Engineer: The target is a phosphate acyltransferase from Clostridium, possibly just one domain of it, and the binder is a 125-residue nanobody.

Target sequence: MDLMKSLWEKAKSDKKKIVLAEGEEERNIEGCSKILKNELAHMILIGNKEKINETAKKLNVSIDRAEIIDPQTSEKVSTNTKEFYELRKHKGVTMEKAEQIVKDPIYFATMMVKMKDADGLVSG

Starting nanobody: QVQLVESGGGSVQAGGSLRLSCAASGNTFSVLTMGWFRQGPGKEREGVASIRRSNGKTYYTDSVKGRFTISQDNAKNTIYLQMNSLKPEDTAMYFCAGLDYPSDEPVKVGDFDYWGRGTQVTVSS

Modelled complex:
């Protein structure tokens, strides 16, 4: 009890930016709503915006304060694709293959943390 | 820095079973695919099985389908290879390997960046 309260107060005083790689999943949307309600972190949901909002409405939870990023259409796809390709072109990876990989929600979220666009990642 | 440590190798009679483990440590956050490779006497290293850690999707080389099962315990950063119905031709040094992106393709040696030191499996007739 006292340890949990202490951890929550630390989170509120220094909100980290947490990315949920499978932002379309019901359990992740529910968790996101609870974190936002308790002001524990800044939240990013990876996925299709329409599907995420429809699912939140179905669950009767609020995610209005969450950022939603669609890896299929993100402006970062071009930059991420080039970086992926440059690091792996010696292994025969093509730009086309690189683009498909960087659009993967788990990979996209992982890169956000590596590039310090987010502080942490939850996946699974 | 990612370190991969295999265990569970040994000697077994044909028809027997072994379970290999590979524990990953260090900056495992970005290791998104893991797999097992093997190298038999006088042979090139070949892929055996792989698993995409985020969703558990697996791939197997044809010679082990139905006999070997790759699995994971992400809480322990560990993958396993359950090897059943072992044959003398399964005798090899078995290596754990990791990759920092998700892969849906057949297991290929050249794709993997992180490697363990290997564990020996010997199957006698």
């Amino acid at each position: 009890m006292d340890l949990m309260k202490s951890l929550w107060e630390k989170a509120k005083s220094d909100k980290k930016k947490i990315v949920l790689a499978e932002g379309e999943e019901e359990r992740n949307i529910e968790g996101c709503s609870k974190i936002l309600k308790n002001e524990l972190a800044h939240m990013i949901l990876i996925g299709n915006k329409e599907k995420i909002n429809e699912t939140a409405k179905k669950l009767n939870v609020s995610i209005d304060r969450a950022e939603i990023i669609d890896p299929q259409t993100s402006e970062k796809v071009s930059t991420n694709t080039k970086e992926f390709y440059e690091l792996r072109k010696h292994k025969g990876v093509t730009m086309e293959k690189a683009e498909q990989i960087v659009k993967d929600p788990i990979y996209f979220a992982t890169m956000m943390v590596k590039m310090k666009d987010a502080d942490g990642l939850v996946s699974g | 820095q990612v370190q991969l440590v295999e265990s569970g190798g040994g000697s077994v009679q044909a028809g027997g079973s072994l379970r290999l483990s590979c524990a990953a440590s260090g900056n495992t956050f970005s290791v998104l695919t893991m797999g097992w490779f093997r190298q038999g006497p006088g042979k090139e290293r070949e892929g055996v099985a792989s698993i995409r850690r985020s969703n558990g999707k697996t791939y197997y080389t044809d010679s082990v389908k139905g006999r070997f099962t790759i699995s994971q315990d992400n809480a322990k950063n560990t993958i396993y290879l359950q090897m059943n119905s072992l044959k003398p031709e399964d005798t090899a040094m078995y290596f754990c390997a990791g990759l920092d992106y998700p892969s849906d393709e057949p297991v290929k040696v050249g794709d993997f960046d992180y490697w363990g030191r290997g564990t020996q499996v010997t199957v006698s007739s």

What does the site look like?

Analyst: It is largely helical, with hydrophobic and aromatic target residues such as Phe84, Ile101, Ile106 and Tyr107 alongside the charged Arg88, Lys91, Lys97 and Asp104. All structures and binding outcomes here are computed rather than measured. Numbering is sequential along each chain, not by an antibody scheme. Each variant is made from and compared with the baseline, the best design so far.

Engineer: What's the binding verdict on Leu32Phe, in the binder's CDR1 loop?

Analyst: Indifferent: no real change is predicted, so the baseline stays. Leucine rests against the target's Ile106 and Tyr107. The larger ring keeps both and reaches Thr110 as well, while the binder's Phe29 loses touch with the target's Val113. The gain and loss may cancel.

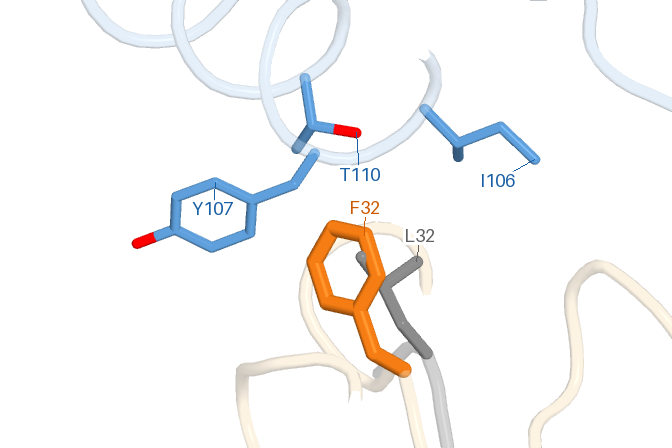
Leu32Phe beside target Ile106, Tyr107 and Thr110, with the old side chain gray, the new one orange and target residues blue. Here and below, any dashes link polar atoms that lie close in one sampled model; some don't hold up in repeat predictions, and the text doesn't count them.

Engineer: Could Tyr101Phe, in CDR3, give the binder a tighter hold on the target?

Analyst: No, the predicted hold is far looser, and tyrosine stays. It nestles against the target's Phe84, Arg88, Ile101 and Tyr107. Phenylalanine lacks only the hydroxyl, yet the variant cannot be placed reliably on the target. That suggests the hydroxyl matters, although the contacts show no hydrogen bond to explain why.

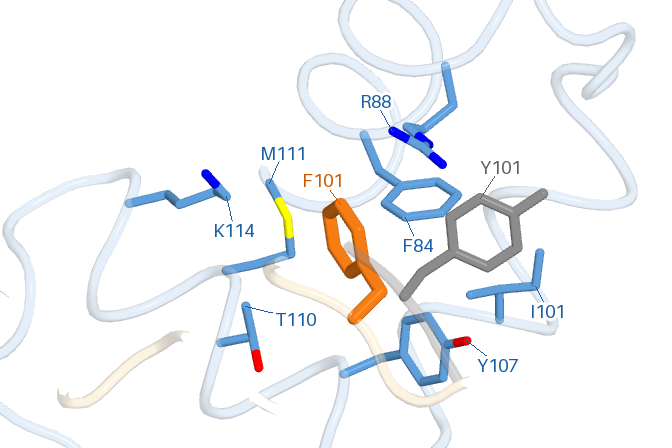
Tyr101Phe among target residues including Phe84, Arg88, Ile101 and Tyr107.

Engineer: Does Asp100Trp, next door in CDR3, weaken binding?

Analyst: Yes, predicted binding falls sharply, and the edit is dropped. Aspartate forms a salt bridge with the target's Arg88, whereas tryptophan leaves no dependable model of the complex. Losing a negative charge beside arginine could be responsible, as could the bulky ring.

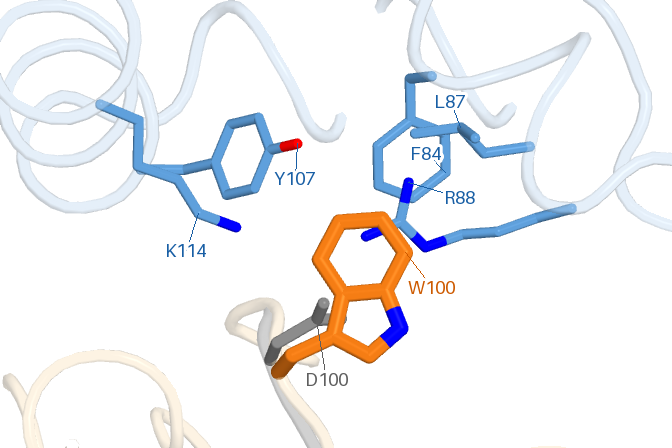
Asp100Trp laid onto the baseline's pose, near target Phe84, Leu87, Arg88, Tyr107 and Lys114.

Engineer: Does pairing Leu32Asp with Arg52Pro, in CDR2, sacrifice binding strength?

Analyst: Yes, a great deal of predicted strength is sacrificed, so neither edit is kept. In the baseline, Leu32 covers the target's Ile106 and Tyr107, and Arg52 forms a salt bridge with the target's Asp104. The variant finds no convincing fit. Aspartate brings charge to a hydrophobic surface, while proline cannot make the bridge and may distort the loop. Either or both could be at fault.

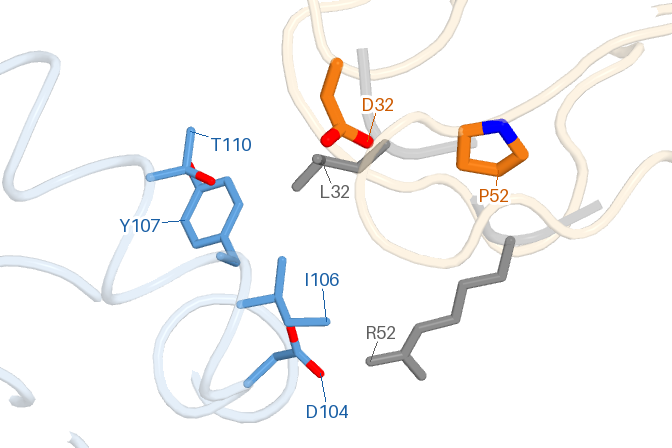
Leu32Asp and Arg52Pro with target Asp104, Ile106, Tyr107 and Thr110.

Engineer: What's the verdict on Ser30Tyr in CDR1 together with Gly110Gln in CDR3?

Analyst: Favorable: stronger binding is predicted, and both edits enter the baseline. Serine only grazes the target's Thr110 and Lys114, whereas tyrosine's broad ring lies against both. Glutamine, like the glycine before it, hardly meets the target's Lys91, and the binder's Leu32 slips off the target's Ile106. The new ring packing is a plausible explanation, but neither edit appears alone, so the credit belongs to the pair.

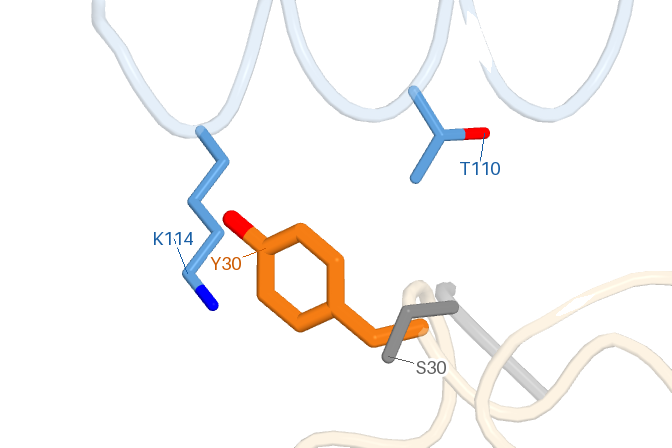
Ser30Tyr beside target Thr110 and Lys114.

Engineer: Could Val109Thr, in CDR3, tighten the hold?

Analyst: No, the modelled hold stays similar, and valine remains. Threonine has much the same shape, with a hydroxyl replacing a methyl. Neither makes consistent contact with the target, which probably explains why the added polarity matters little.

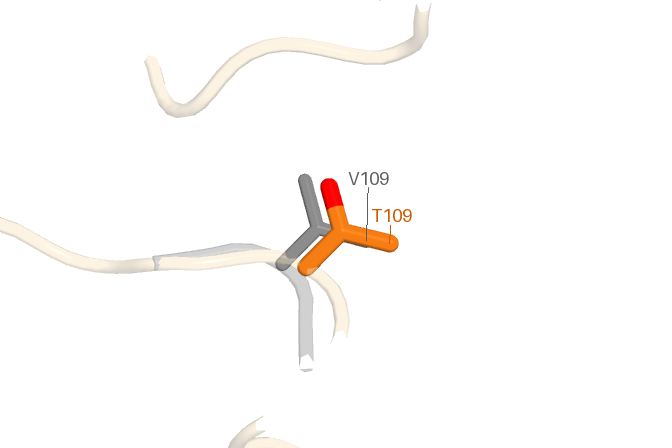
Val109Thr, with no target residue close enough to be drawn.

Engineer: Does Tyr101Val weaken binding?

Analyst: Yes, it is predicted to weaken it severely, so tyrosine stays. No trustworthy arrangement of the complex emerges. A short, branched valine presumably cannot span the target's Phe84, Arg88, Ile101 and Tyr107 as tyrosine does. Together with the phenylalanine result, this suggests that being hydrophobic is not enough here.

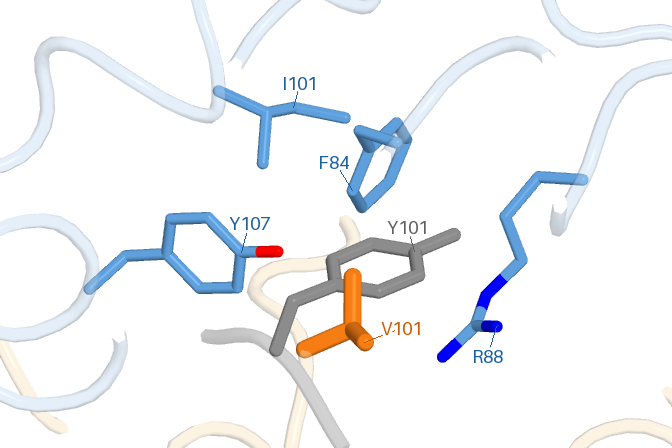
Tyr101Val among target Phe84, Arg88, Ile101 and Tyr107.

Engineer: Does Asp111Glu, in CDR3, sacrifice binding strength?

Analyst: No, predicted strength improves, and this becomes the baseline. Aspartate only brushes the target's Lys91. Glutamate carries the same charge one carbon farther out, where it leans on the target's Val93 and forms a salt bridge with Lys97. The binder's Glu105 gives up its own bridge to that lysine. Since one bridge replaces another, the benefit may come from better geometry or the added packing.

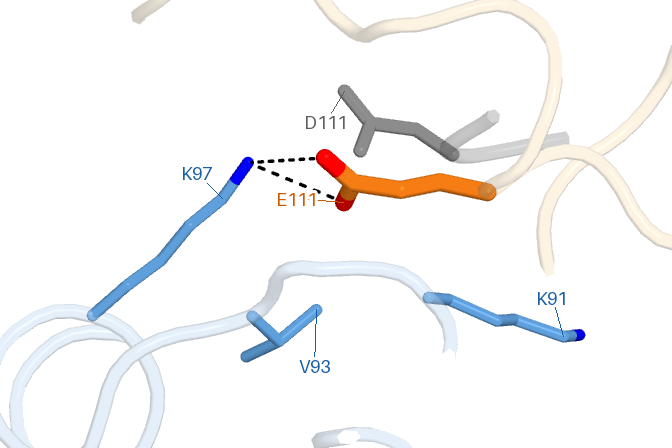
Asp111Glu near target Lys91, Val93 and Lys97.

Engineer: What's the binding verdict on Tyr30Ile combined with Tyr101Phe?

Analyst: Unfavorable: much weaker binding is expected, and both tyrosines stay. In the baseline, Tyr30 lies on the target's Thr110 and Lys114, and Tyr101 sits in the patch around the target's Phe84. The variant's placement is too uncertain to read contacts from. Tyr101Phe alone is very damaging in the starting design and could account for this, so little can be said about isoleucine.

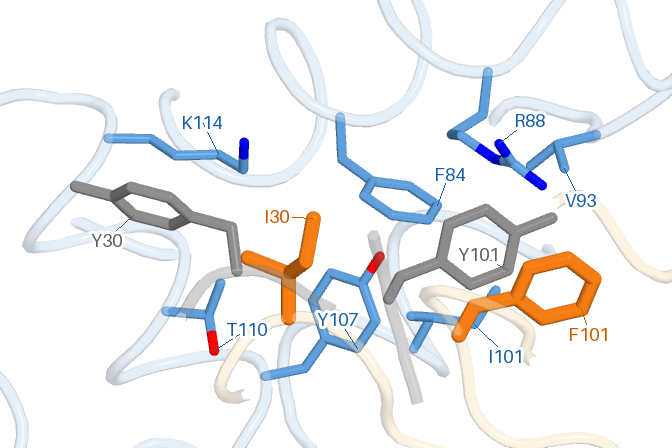
Tyr30Ile and Tyr101Phe with target residues including Phe84, Arg88, Tyr107, Thr110 and Lys114.

Engineer: Could Ser54Asp, in CDR2, give the binder a tighter hold?

Analyst: No, the computed hold is about the same, so serine stays. Both side chains sit against the target's Ile106, which offers a negative charge nothing to pair with. Elsewhere, the target's Arg88 switches its salt bridge from the binder's Asp100 to Asp113, apparently an even trade.

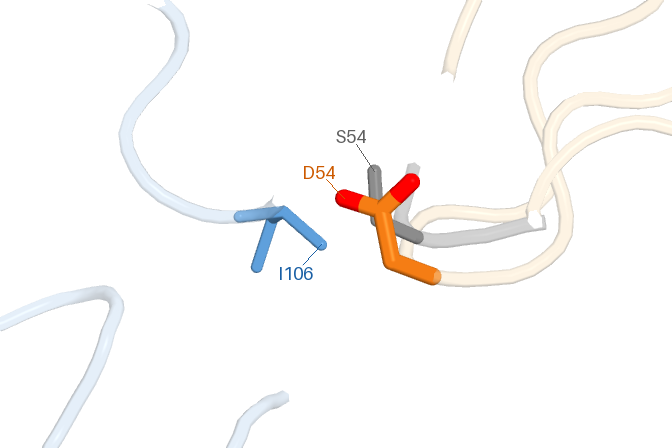
Ser54Asp beside target Ile106.

Engineer: Does Tyr30Phe weaken binding?

Analyst: No, predicted binding looks unaffected, and the baseline keeps tyrosine. Phenylalanine covers the same target residues, Thr110 and Lys114. The ring seems sufficient here, unlike at binder position 101, where removing the same hydroxyl is costly.

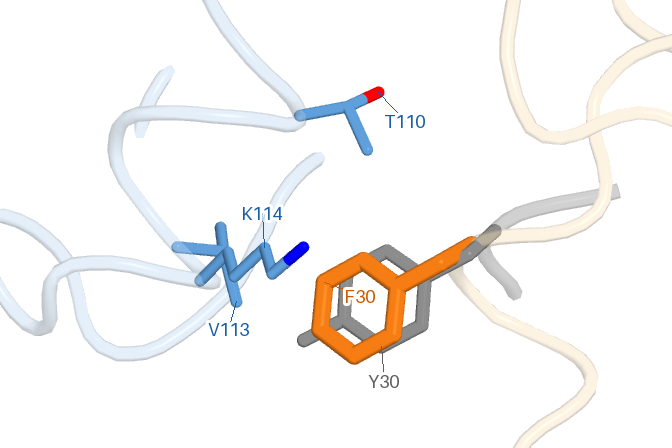
Tyr30Phe near target Thr110, Val113 and Lys114.

Engineer: Does Leu32Ile sacrifice binding strength?

Analyst: Yes, the predicted loss is large, so leucine stays. In the current baseline it touches the target's Ile106, Tyr107 and Thr110, while isoleucine retains only Tyr107. The two are the same size, but isoleucine branches closer to the backbone, which may keep it from spreading across this surface.

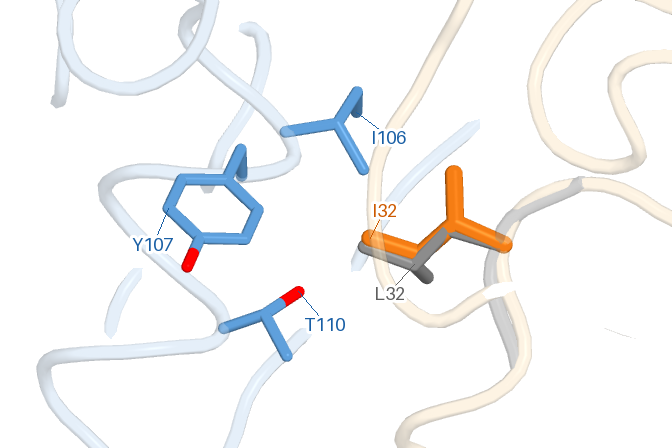
Leu32Ile beside target Ile106, Tyr107 and Thr110.

Engineer: What's the verdict on Pro102Met with Asp113Gln, both in CDR3?

Analyst: Unfavorable: modelled binding is weaker, and neither is carried forward. Proline fits against the target's Asp104 and Tyr107, while methionine meets Ile106 instead. Aspartate's salt bridge to the target's Lys91 gives way to neutral glutamine's faint contact with Arg88 and Lys91. The binder's Leu32 also loses the target's Thr110, and its Tyr101 loses Arg88. A more flexible loop and the missing charge could each contribute, but their effects cannot be separated.

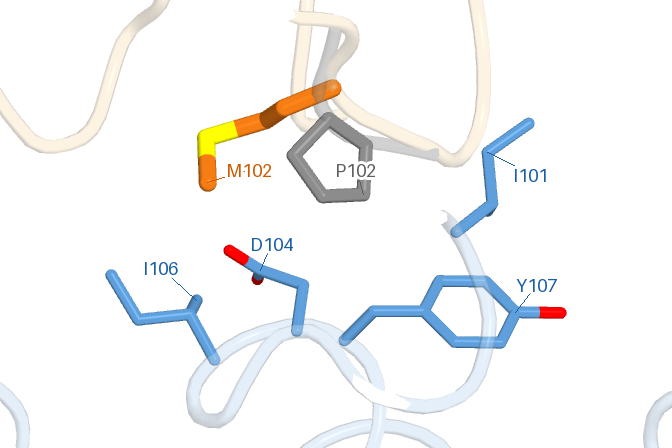
Pro102Met near target Ile101, Asp104, Ile106 and Tyr107.

Engineer: Could Leu32Tyr give a tighter hold on the target?

Analyst: No, a similar hold is predicted, and leucine remains. Tyrosine keeps the packing against the target's Ile106 and Tyr107 and makes a hydrogen bond to Thr110, which leucine simply rests on. However, the binder's Phe29 loses the target's Thr110 and Val113, and its Tyr30 loses Lys114. Making room for the ring may cost the neighbours as much as the bond gains.

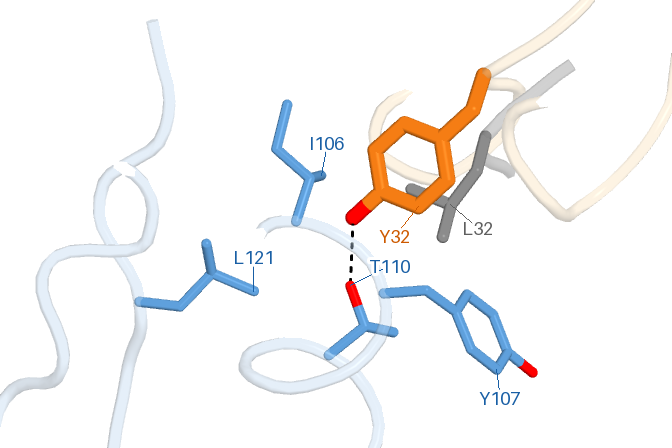
Leu32Tyr with target Ile106, Tyr107, Thr110 and Leu121.

Engineer: Does Asp100Glu weaken binding?

Analyst: No, it is predicted to strengthen it, and the edit joins the baseline. Aspartate's salt bridge to the target's Arg88 disappears, and the longer glutamate only skims Arg88, Tyr107 and Lys114. The binder's Asp113 picks up a bridge to that arginine. A similar handover brings no benefit with Ser54Asp, so the contacts don't fully explain this gain.

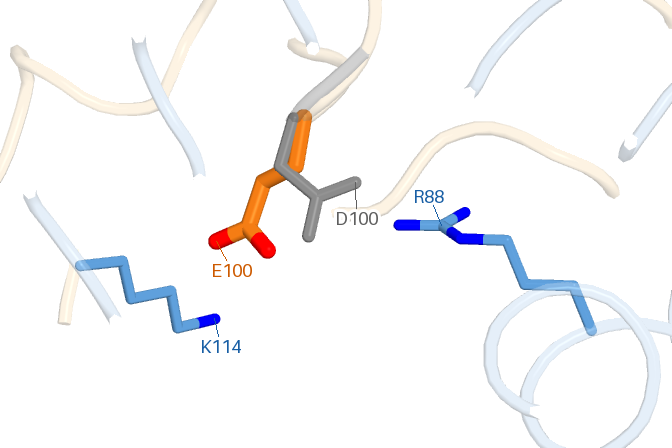
Asp100Glu near target Arg88 and Lys114.

Engineer: Which design comes out best overall?

Analyst: The one carrying Ser30Tyr, Asp100Glu, Gly110Gln and Asp111Glu. Its predicted binding is far better than the starting design's, and its interface is modelled with confidence.

Final sequence: QVQLVESGGGSVQAGGSLRLSCAASGNTFYVLTMGWFRQGPGKEREGVASIRRSNGKTYYTDSVKGRFTISQDNAKNTIYLQMNSLKPEDTAMYFCAGLEYPSDEPVKVQEFDYWGRGTQVTVSS

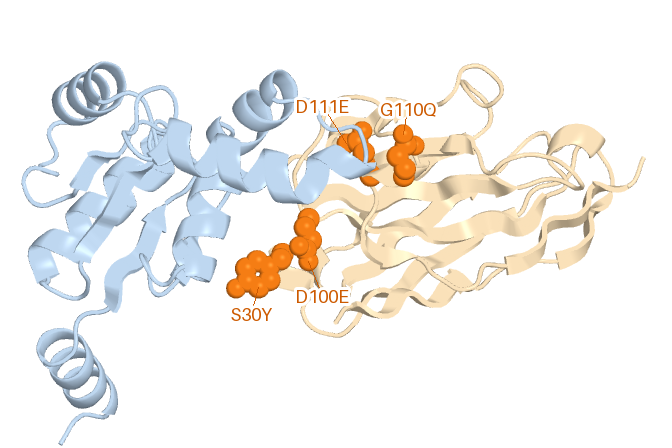
The whole final complex, with the target pale blue, the binder pale orange and side chains that differ from the start as orange spheres.

Engineer: So what does this target want from a binder?

Analyst: The predictions favor well-fitted packing supported by complementary charges. In CDR3, they call for tyrosine at 101, against the target's Phe84, Arg88, Ile101 and Tyr107, with the binder's Pro102 beside it. In CDR1, tyrosine or phenylalanine at 30 covers the target's Thr110 and Lys114, and leucine or either of those rings at 32 suits the surface around the target's Tyr107. The binder's Phe29, never edited, extends the packing to the target's Val113 and Leu121.

Facing the target's basic residues, the predictions favor an acidic CDR3: glutamate over aspartate at 100 and 111, with Glu111 reaching Lys97 and Asp113 bridging Arg88 and Lys91. In the final model, the binder's Gln110 also settles against Lys91, and its Arg52 pairs with the target's Asp104. Binder positions 54 and 109 tolerate the edits tried.

They argue against phenylalanine or valine at 101, tryptophan at 100 and isoleucine at 32, and against the pairs Leu32Asp with Arg52Pro and Pro102Met with Asp113Gln. On this surface, a single hydroxyl, a shifted branch or one extra carbon can change predicted binding, so even conservative edits need judging position by position.